User: The target is a cyclophilin-like domain-containing protein from Alteromonadales, possibly just one domain of it, and the binder is a nanobody.

Target: MLVIQVGEHTLTADFADNSSAAALQQKLQQGPVTIDMRDYGGMEKVGDLGFTLPRNDEQMDTEAGDIILYLGKAFVIYYDHNSWSLTRLARVNNVSAAEMKRILTGQQLSVTLSLAE

Starting nanobody: QVQLVESGGGLVQPRGSLRLSCAASGFTVSKVRMSWYRQAPGKEREMVSTISQNGGDTNYSDSVKGRFTISRDNAKNTVYLHMNSLKPEDTAVYYCNAGPGPFGPWGQGTQVTVSS

Predicted structure:
Amino acid sequence: MLVIQVGEHTLTADFADNSSAAALQQKLQQGPVTIDMRDYGGMEKVGDLGFTLPRNDEQMDTEAGDIILYLGKAFVIYYDHNSWSLTRLARVNNVSAAEMKRILTGQQLSVTLSLAE
Amino acid sequence: QVQLVESGGGLVQPRGSLRLSCAASGFTVSKVRMSWYRQAPGKEREMVSTISQNGGDTNYSDSVKGRFTISRDNAKNTVYLHMNSLKPEDTAVYYCNAGPGPFGPWGQGTQVTVSS
């Protein structure tokens, strides 16, 4: 299970069943990853992973809680809706859409990715 | 091929108005959240406004609320930014954006200059 630390908030997410999510999980077995993220479009936080993962792009409609890989290198946390060709990495399982939007809207954030025990 | 072309910028007096256009090709604007950003010299690109894929949800930065309006014309595959009560601090290059984050797609931008 993916753990995303956003300030004082802890998000947990279930990994998608694809090679992109598996590759991220393998990287996180080597230790946590910290990403500086910015808000884009009033719908998402985006940051550079610092490494490249396999792409499994599909046309999809996002919603709050979708964890996305864009262009094989961008880590994206959605907190609102969009429709684009994207790779699903995980799905947040412990926070409502409204709380996602409250936590993630606005300023730059530093997030830390890790695996749950 | 996805392309975004901004137009409608120019020189305008304070308290004046402009309408910016963003003509899109390669995708359908009504299916995507569309955004306007701006970048003033020496500053980072900042969000100005967004419009949801269904058009029912719009968002504005605090600095432009009540003065700017985002809209779209689905038949023309075009997004607009209607700017009223313009101020010198609105001077910037304005960019249209679709899709996720800073990696694009972005247009080339259109310059808006509000004289002092």
């Amino acid at each position: 299970m993916l753990v995303i630390q956003v300030g004082e908030h802890t998000l947990t997410a279930d990994f998608a069943d694809n090679s992109s999510a598996a590759a991220l999980q393998q990287k996180l077995q080597q230790g946590p990853v910290t990403i500086d993220m910015r808000d884009y479009g009033g719908m998402e936080k985006v940051g550079d992973l610092g490494f490249t993962l396999p792409r499994n792009d599909e046309q999809m409609d996002t919603e709050a809680g979708d964890i996305i890989l864009y262009l094989g290198k961008a880590f994206v946390i959605y907190y609102d809706h969009n429709s684009w060709s994207l790779t699903r990495l995980a799905r947040v399982n412990n926070v409502s859409a409204a709380e996602m939007k409250r936590i993630l809207t606005g300023q730059q954030l530093s997030v830390t990715l890790s695996l749950a025990e | 091929q996805v392309q975004l072309v901004e137009s409608g910028g120019g020189l305008v007096q304070p308290r004046g108005s402009l309408r910016l256009s963003c003509a899109a090709s390669g995708f359908t604007v009504s299916k995507v959240r569309m955004s306007w950003y701006r970048q003033a010299p020496g500053k980072e690109r900042e969000m100005v406004s967004t419009i949801s894929q269904n058009g029912g949800d719009t968002n504005y930065s605090d600095s432009v609320k009540g003065r700017f309006t985002i809209s779209r014309d689905n038949a023309k595959n075009t997004v607009y930014l209607h700017m009223n009560s313009l101020k010198p601090e609105d001077t910037a290059v304005y960019y249209c954006n679709a899709g996720p984050g800073p990696f694009g797609p972005w247009g080339q931008g259109t310059q808006v200059t509000v004289s002092s």

What is the site like?

Model: Its strands carry aromatic Y40, Y70 and W84 and acidic E44 and D61, while its loops include G41, G42 and D80. Numbering is sequential along each chain, not by an antibody scheme. All structures and binding effects here are computed, not measured.

User: What does the first round, P100→V + P105→A in CDR3, do?

Model: It scores below the start, which remains the working design. Neither has a reliable pose, so contacts cannot say why.

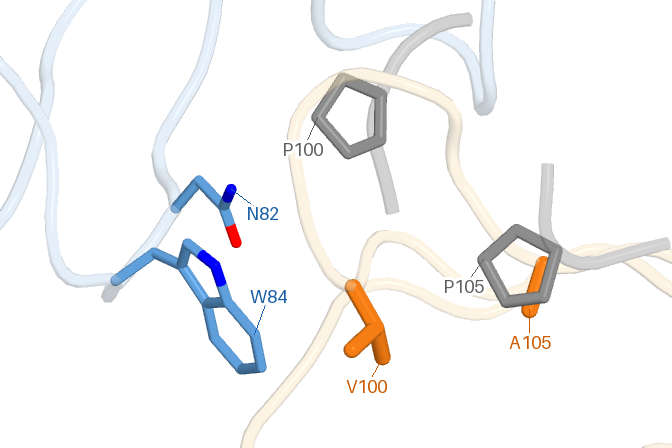
P100→V + P105→A near target N82 and W84, with the old binder overlaid on the new pose, old side chains gray, new ones orange and target residues blue. In every panel, a dashed line is a polar contact in that particular model; only those that persist from model to model count as bonds in the text.

User: And G101→W, in the same loop?

Model: The predicted effect is negative, so glycine stays. The pose is still too uncertain to interpret.

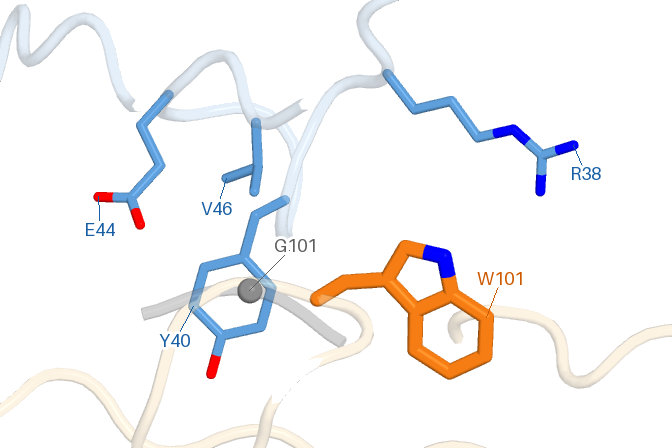
G101→W with target R38, Y40, E44 and V46.

User: What about F103→Y, also in CDR3?

Model: It is expected to help, and is kept. A credible pose now emerges, with the tyrosine against target V46, Y70, L71, K73 and A74. A ring with a polar tip may suit this partly nonpolar patch, though no specific bond explains the hydroxyl's benefit.

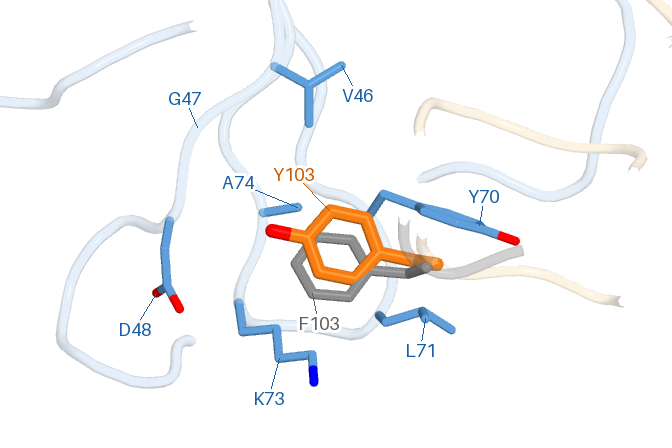
F103→Y among target V46, Y70, L71, K73 and A74.

User: How does V32→T + S52→R, in CDR1 and CDR2, fare?

Model: It scores above the working design, and both mutations carry forward. T32 keeps valine's contact with target W84 and adds a hydrogen bond to the S83 backbone. Where serine had no stable partner, R52 hydrogen-bonds to the target's G41 and G42 backbone, lies against M43 and forms a salt bridge with D80. Binder D57 also stops crowding that like-charged D80, while Y103 loses target L71.

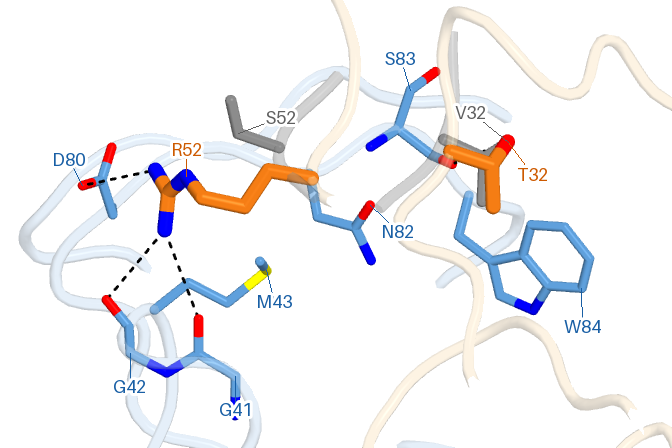
V32→T + S52→R with target G41, G42, M43, D80, S83 and W84.

User: Back in CDR3, G99→S + G101→T?

Model: The pair is expected to hurt badly and is dropped. S99 gains hydrogen bonds to target E44, N82 and W84, but T101 trades glycine's backbone bond to E44 for contact with Y40. The loop may need glycine's small size or flexibility at one or both positions.

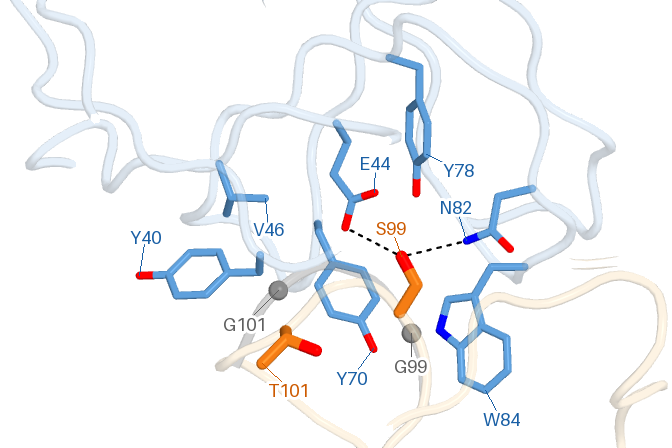
G99→S + G101→T with target Y40, E44, N82 and W84.

User: What does Y103→H do?

Model: It is predicted to be harmless but no gain, so tyrosine stays. Histidine keeps target Y70 and A74 while losing V46 and K73, and binder M47 picks up target G41. A smaller ring apparently suffices.

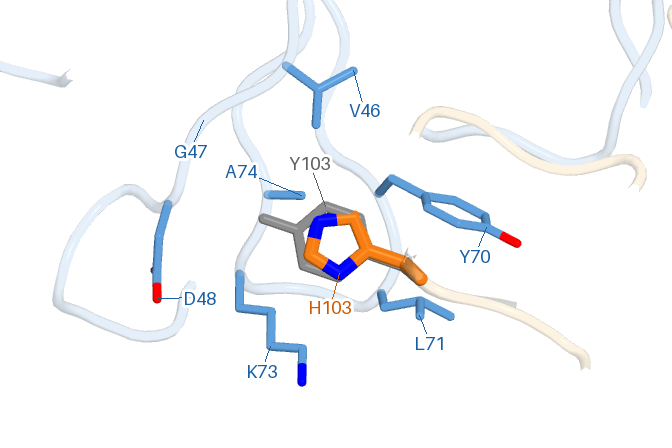
Y103→H beside target V46, Y70, K73 and A74.

User: And P100→E?

Model: It scores below the working design. Proline rests against target Y70, W84 and L86. Glutamate reaches V76 and hydrogen-bonds to Y78, but leaves W84 and brings negative charge near target E44, probably a poor match. Binder Q53 and G101 also lose hydrogen bonds.

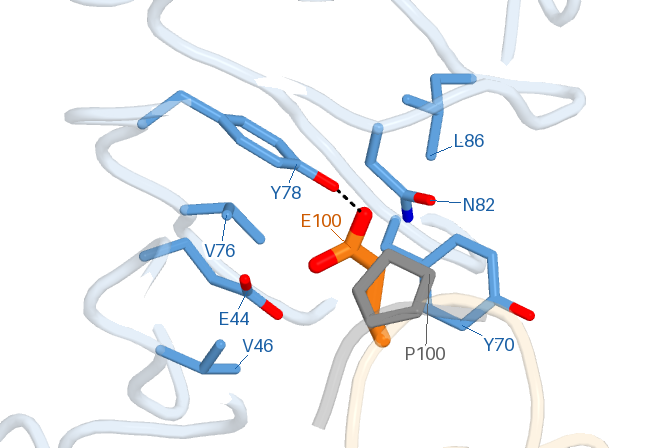
P100→E among target E44, Y70, V76, Y78 and L86.

User: What comes of A98→T + Y103→R in CDR3?

Model: This is expected to be a much weaker binder. A98 lay against target W84 and Y103 against the patch around Y70, but the mutant has no dependable pose. Neither mutation can be blamed alone.

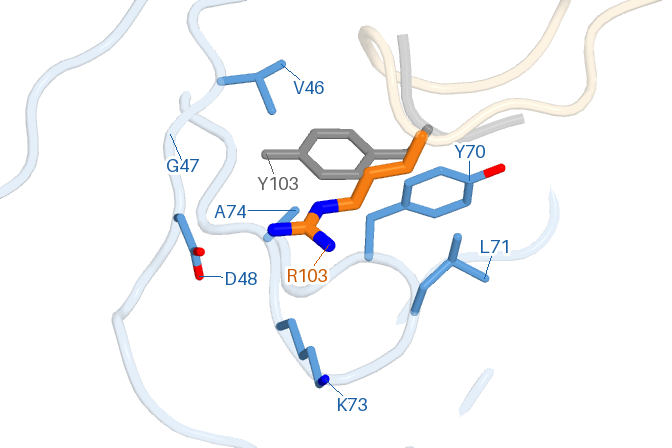
Y103→R with target V46, Y70, K73 and A74.

User: Suppose serine returns, with R52→S?

Model: The predicted effect is negative, so arginine stays. Serine loses all of arginine's contacts, binder D57 again sits near target D80, and binder G104 loses its backbone bond to target Y70. This round shows that R52 contributes in its own right.

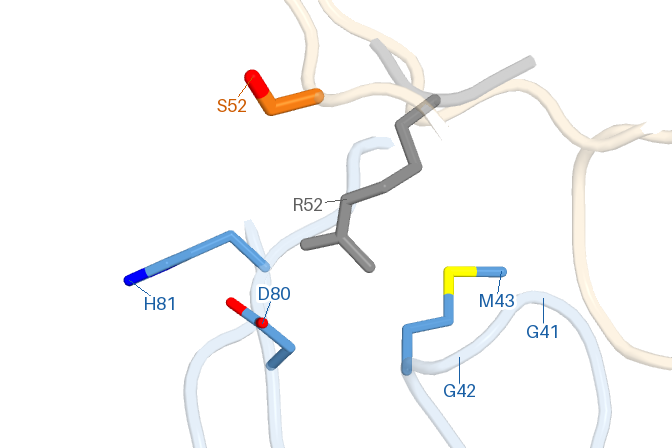
R52→S with target G41, G42, M43 and D80.

User: How about K31→R + P102→T, in CDR1 and CDR3?

Model: The pair is predicted to be helpful and joins the working design. Lysine only grazed target N82 and S83, whereas R31 makes a salt bridge with D61 and a backbone-to-backbone hydrogen bond with S83. Position 102 touches target Y40 either way. The new bonds are a plausible cause, but the two mutations are not separated.

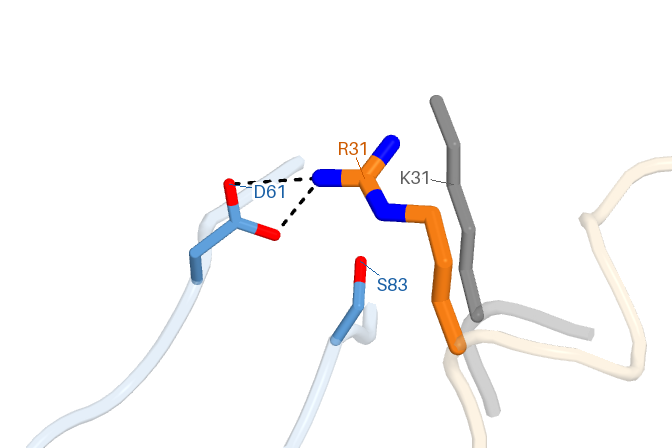
K31→R with target D61 and S83.

User: And R52→M + P105→S?

Model: It scores far below the working design. Methionine keeps target M43 but cannot supply arginine's hydrogen bonds or salt bridge. S105 only brushes target W84, where proline sat snugly, and binder G104 loses its bond to target Y70. Either mutation could be costly.

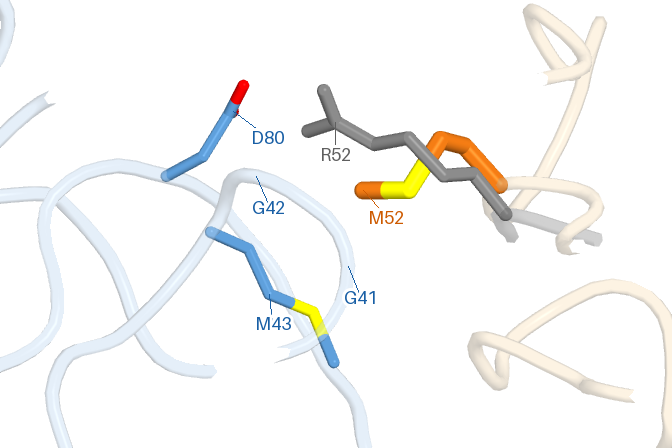
R52→M beside target G41, G42, M43 and D80.

User: What about P105→L alone?

Model: It is predicted to be very harmful. Leucine still meets target W84, and contacts appear elsewhere, but binder V2 loses W84, and the hydrogen bonds from R52 to target G41 and from G104 to target Y70 disappear. Proline's rigidity may hold the loop in shape.

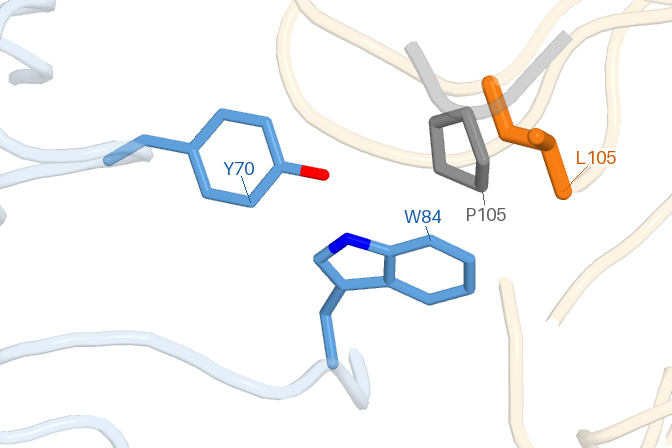
P105→L with target Y70 and W84.

User: What happens with D57→Y in CDR2?

Model: This is expected to be a stronger binder and becomes the working design. Aspartate had no lasting contact, while tyrosine lies against target G41, although binder Q53 loses its bond to the target's H81 backbone. Glycine leaves the backbone exposed, which may suit a flat ring.

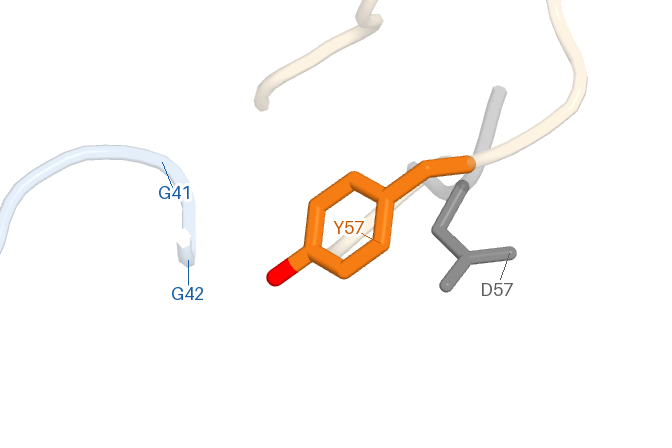
D57→Y beside target G41 and G42.

User: And F27→L in CDR1?

Model: The predicted effect is strongly negative. Both residues touch target W84, so the contacts do not explain it. Phenylalanine may fit the tryptophan better or support CDR1.

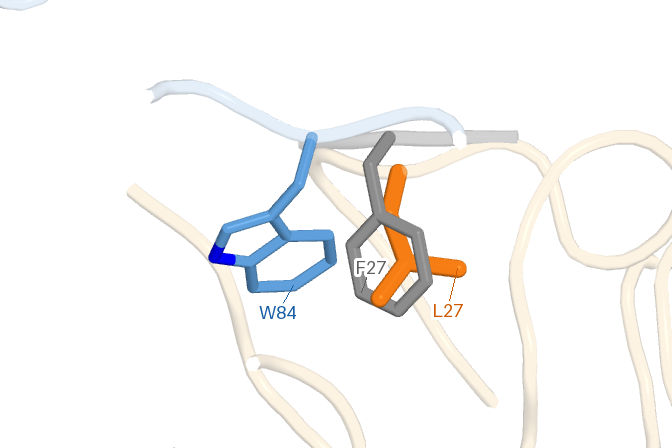
F27→L beside target W84.

User: What does M34→V, also in CDR1, do?

Model: It scores above the working design and is adopted. Neither residue has a consistent target contact, and binder R33 even loses a salt bridge with target E44. The contacts leave this gain unexplained, and it may be indirect.

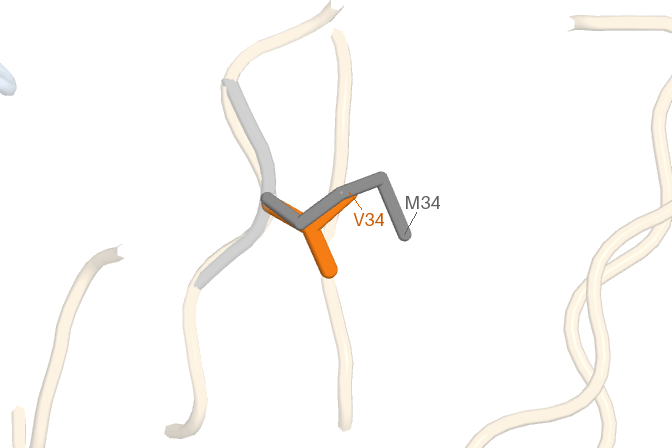
M34→V, with no target residue close enough to draw.

User: What about the reversal R31→K + T102→P?

Model: It is expected to hurt greatly, so R31 and T102 stay. Lysine keeps the backbone bond with target S83 and proline still meets Y40, but the D61 salt bridge is gone. That again suggests the bridge matters, without excluding a role for T102.

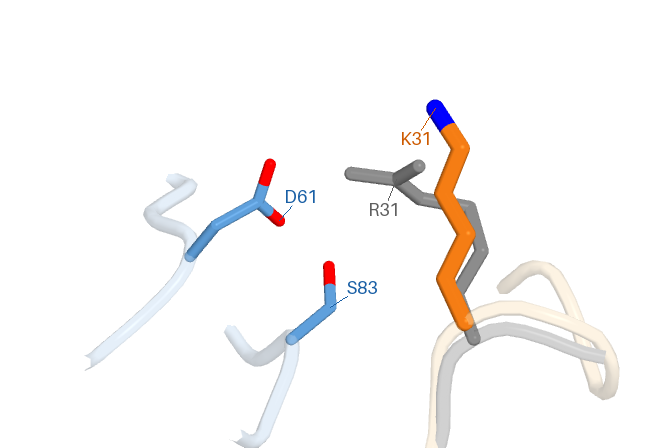
R31→K with target D61 and S83.

User: And G99→L?

Model: It scores far below the working design. Glycine only skimmed target E44, Y70 and W84, and with leucine no trustworthy pose remains. Together with the S99 round, this suggests little tolerance for a side chain here.

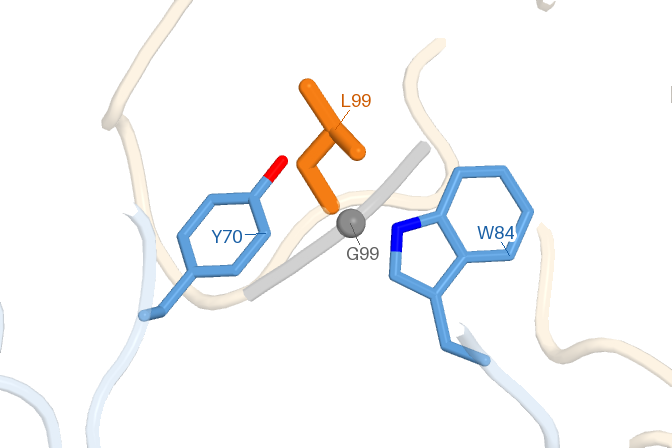
G99→L near target Y70 and W84.

User: How does N54→G in CDR2 fare?

Model: The predicted effect is neutral, and asparagine stays. Neither residue engages the target steadily, which may be why.

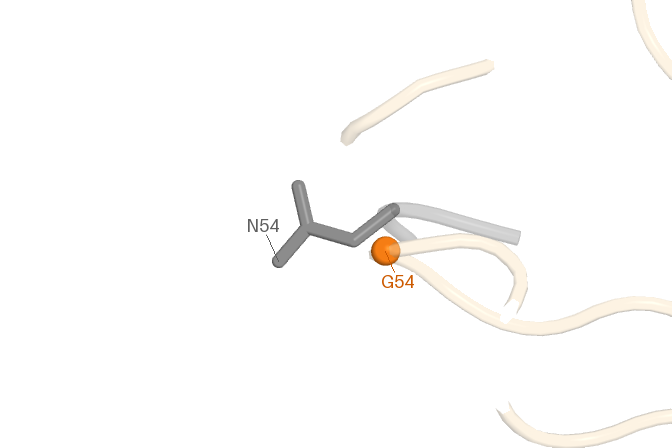
N54→G, with no target residue near enough to show.

User: And T32→S?

Model: It scores about level with the working design, which keeps threonine. Serine preserves both the hydrogen bond to the target's S83 backbone and the W84 contact, so threonine's methyl group seems dispensable.

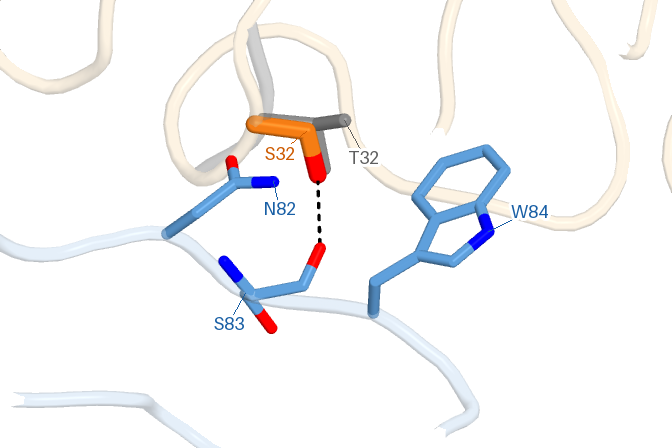
T32→S with target N82, S83 and W84.

User: Which design is best overall?

Model: The one carrying K31→R + V32→T + M34→V + S52→R + D57→Y + P102→T + F103→Y. It scores far above the start and has a confidently predicted interface.

Final nanobody: QVQLVESGGGLVQPRGSLRLSCAASGFTVSRTRVSWYRQAPGKEREMVSTIRQNGGYTNYSDSVKGRFTISRDNAKNTVYLHMNSLKPEDTAVYYCNAGPGTYGPWGQGTQVTVSS

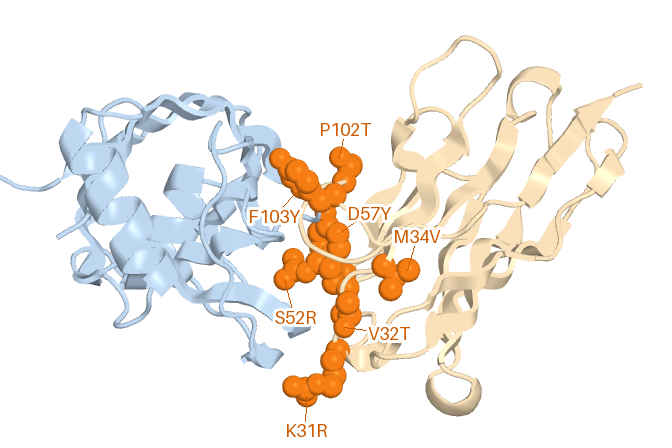
The final complex, with the target pale blue, the binder pale orange and side chains that differ from the start as orange spheres.

User: So what does this target want from a binder?

Model: The predictions favor surrounding target W84 with binder V2, F27, T32, A98, P100 and P105. Around target Y70, they favor proline at 100, a ring such as tyrosine or histidine at 103, and a backbone hydrogen bond from G104, while G101 bonds to target E44.

For polar anchors, they favor arginine at 52 against target D80 and the G41 and G42 backbone, and arginine at 31 against target D61, together with T102 on target Y40. A small hydroxyl side chain suits 32, tyrosine at 57 covers target G41, and valine is preferred to methionine at 34.

They disfavor enlarging binder G99 or G101, placing an acid at 100, replacing P105 or F27, and removing the arginine at 52. Extra contacts do not seem to compensate for disturbing the glycines and prolines that remain in CDR3.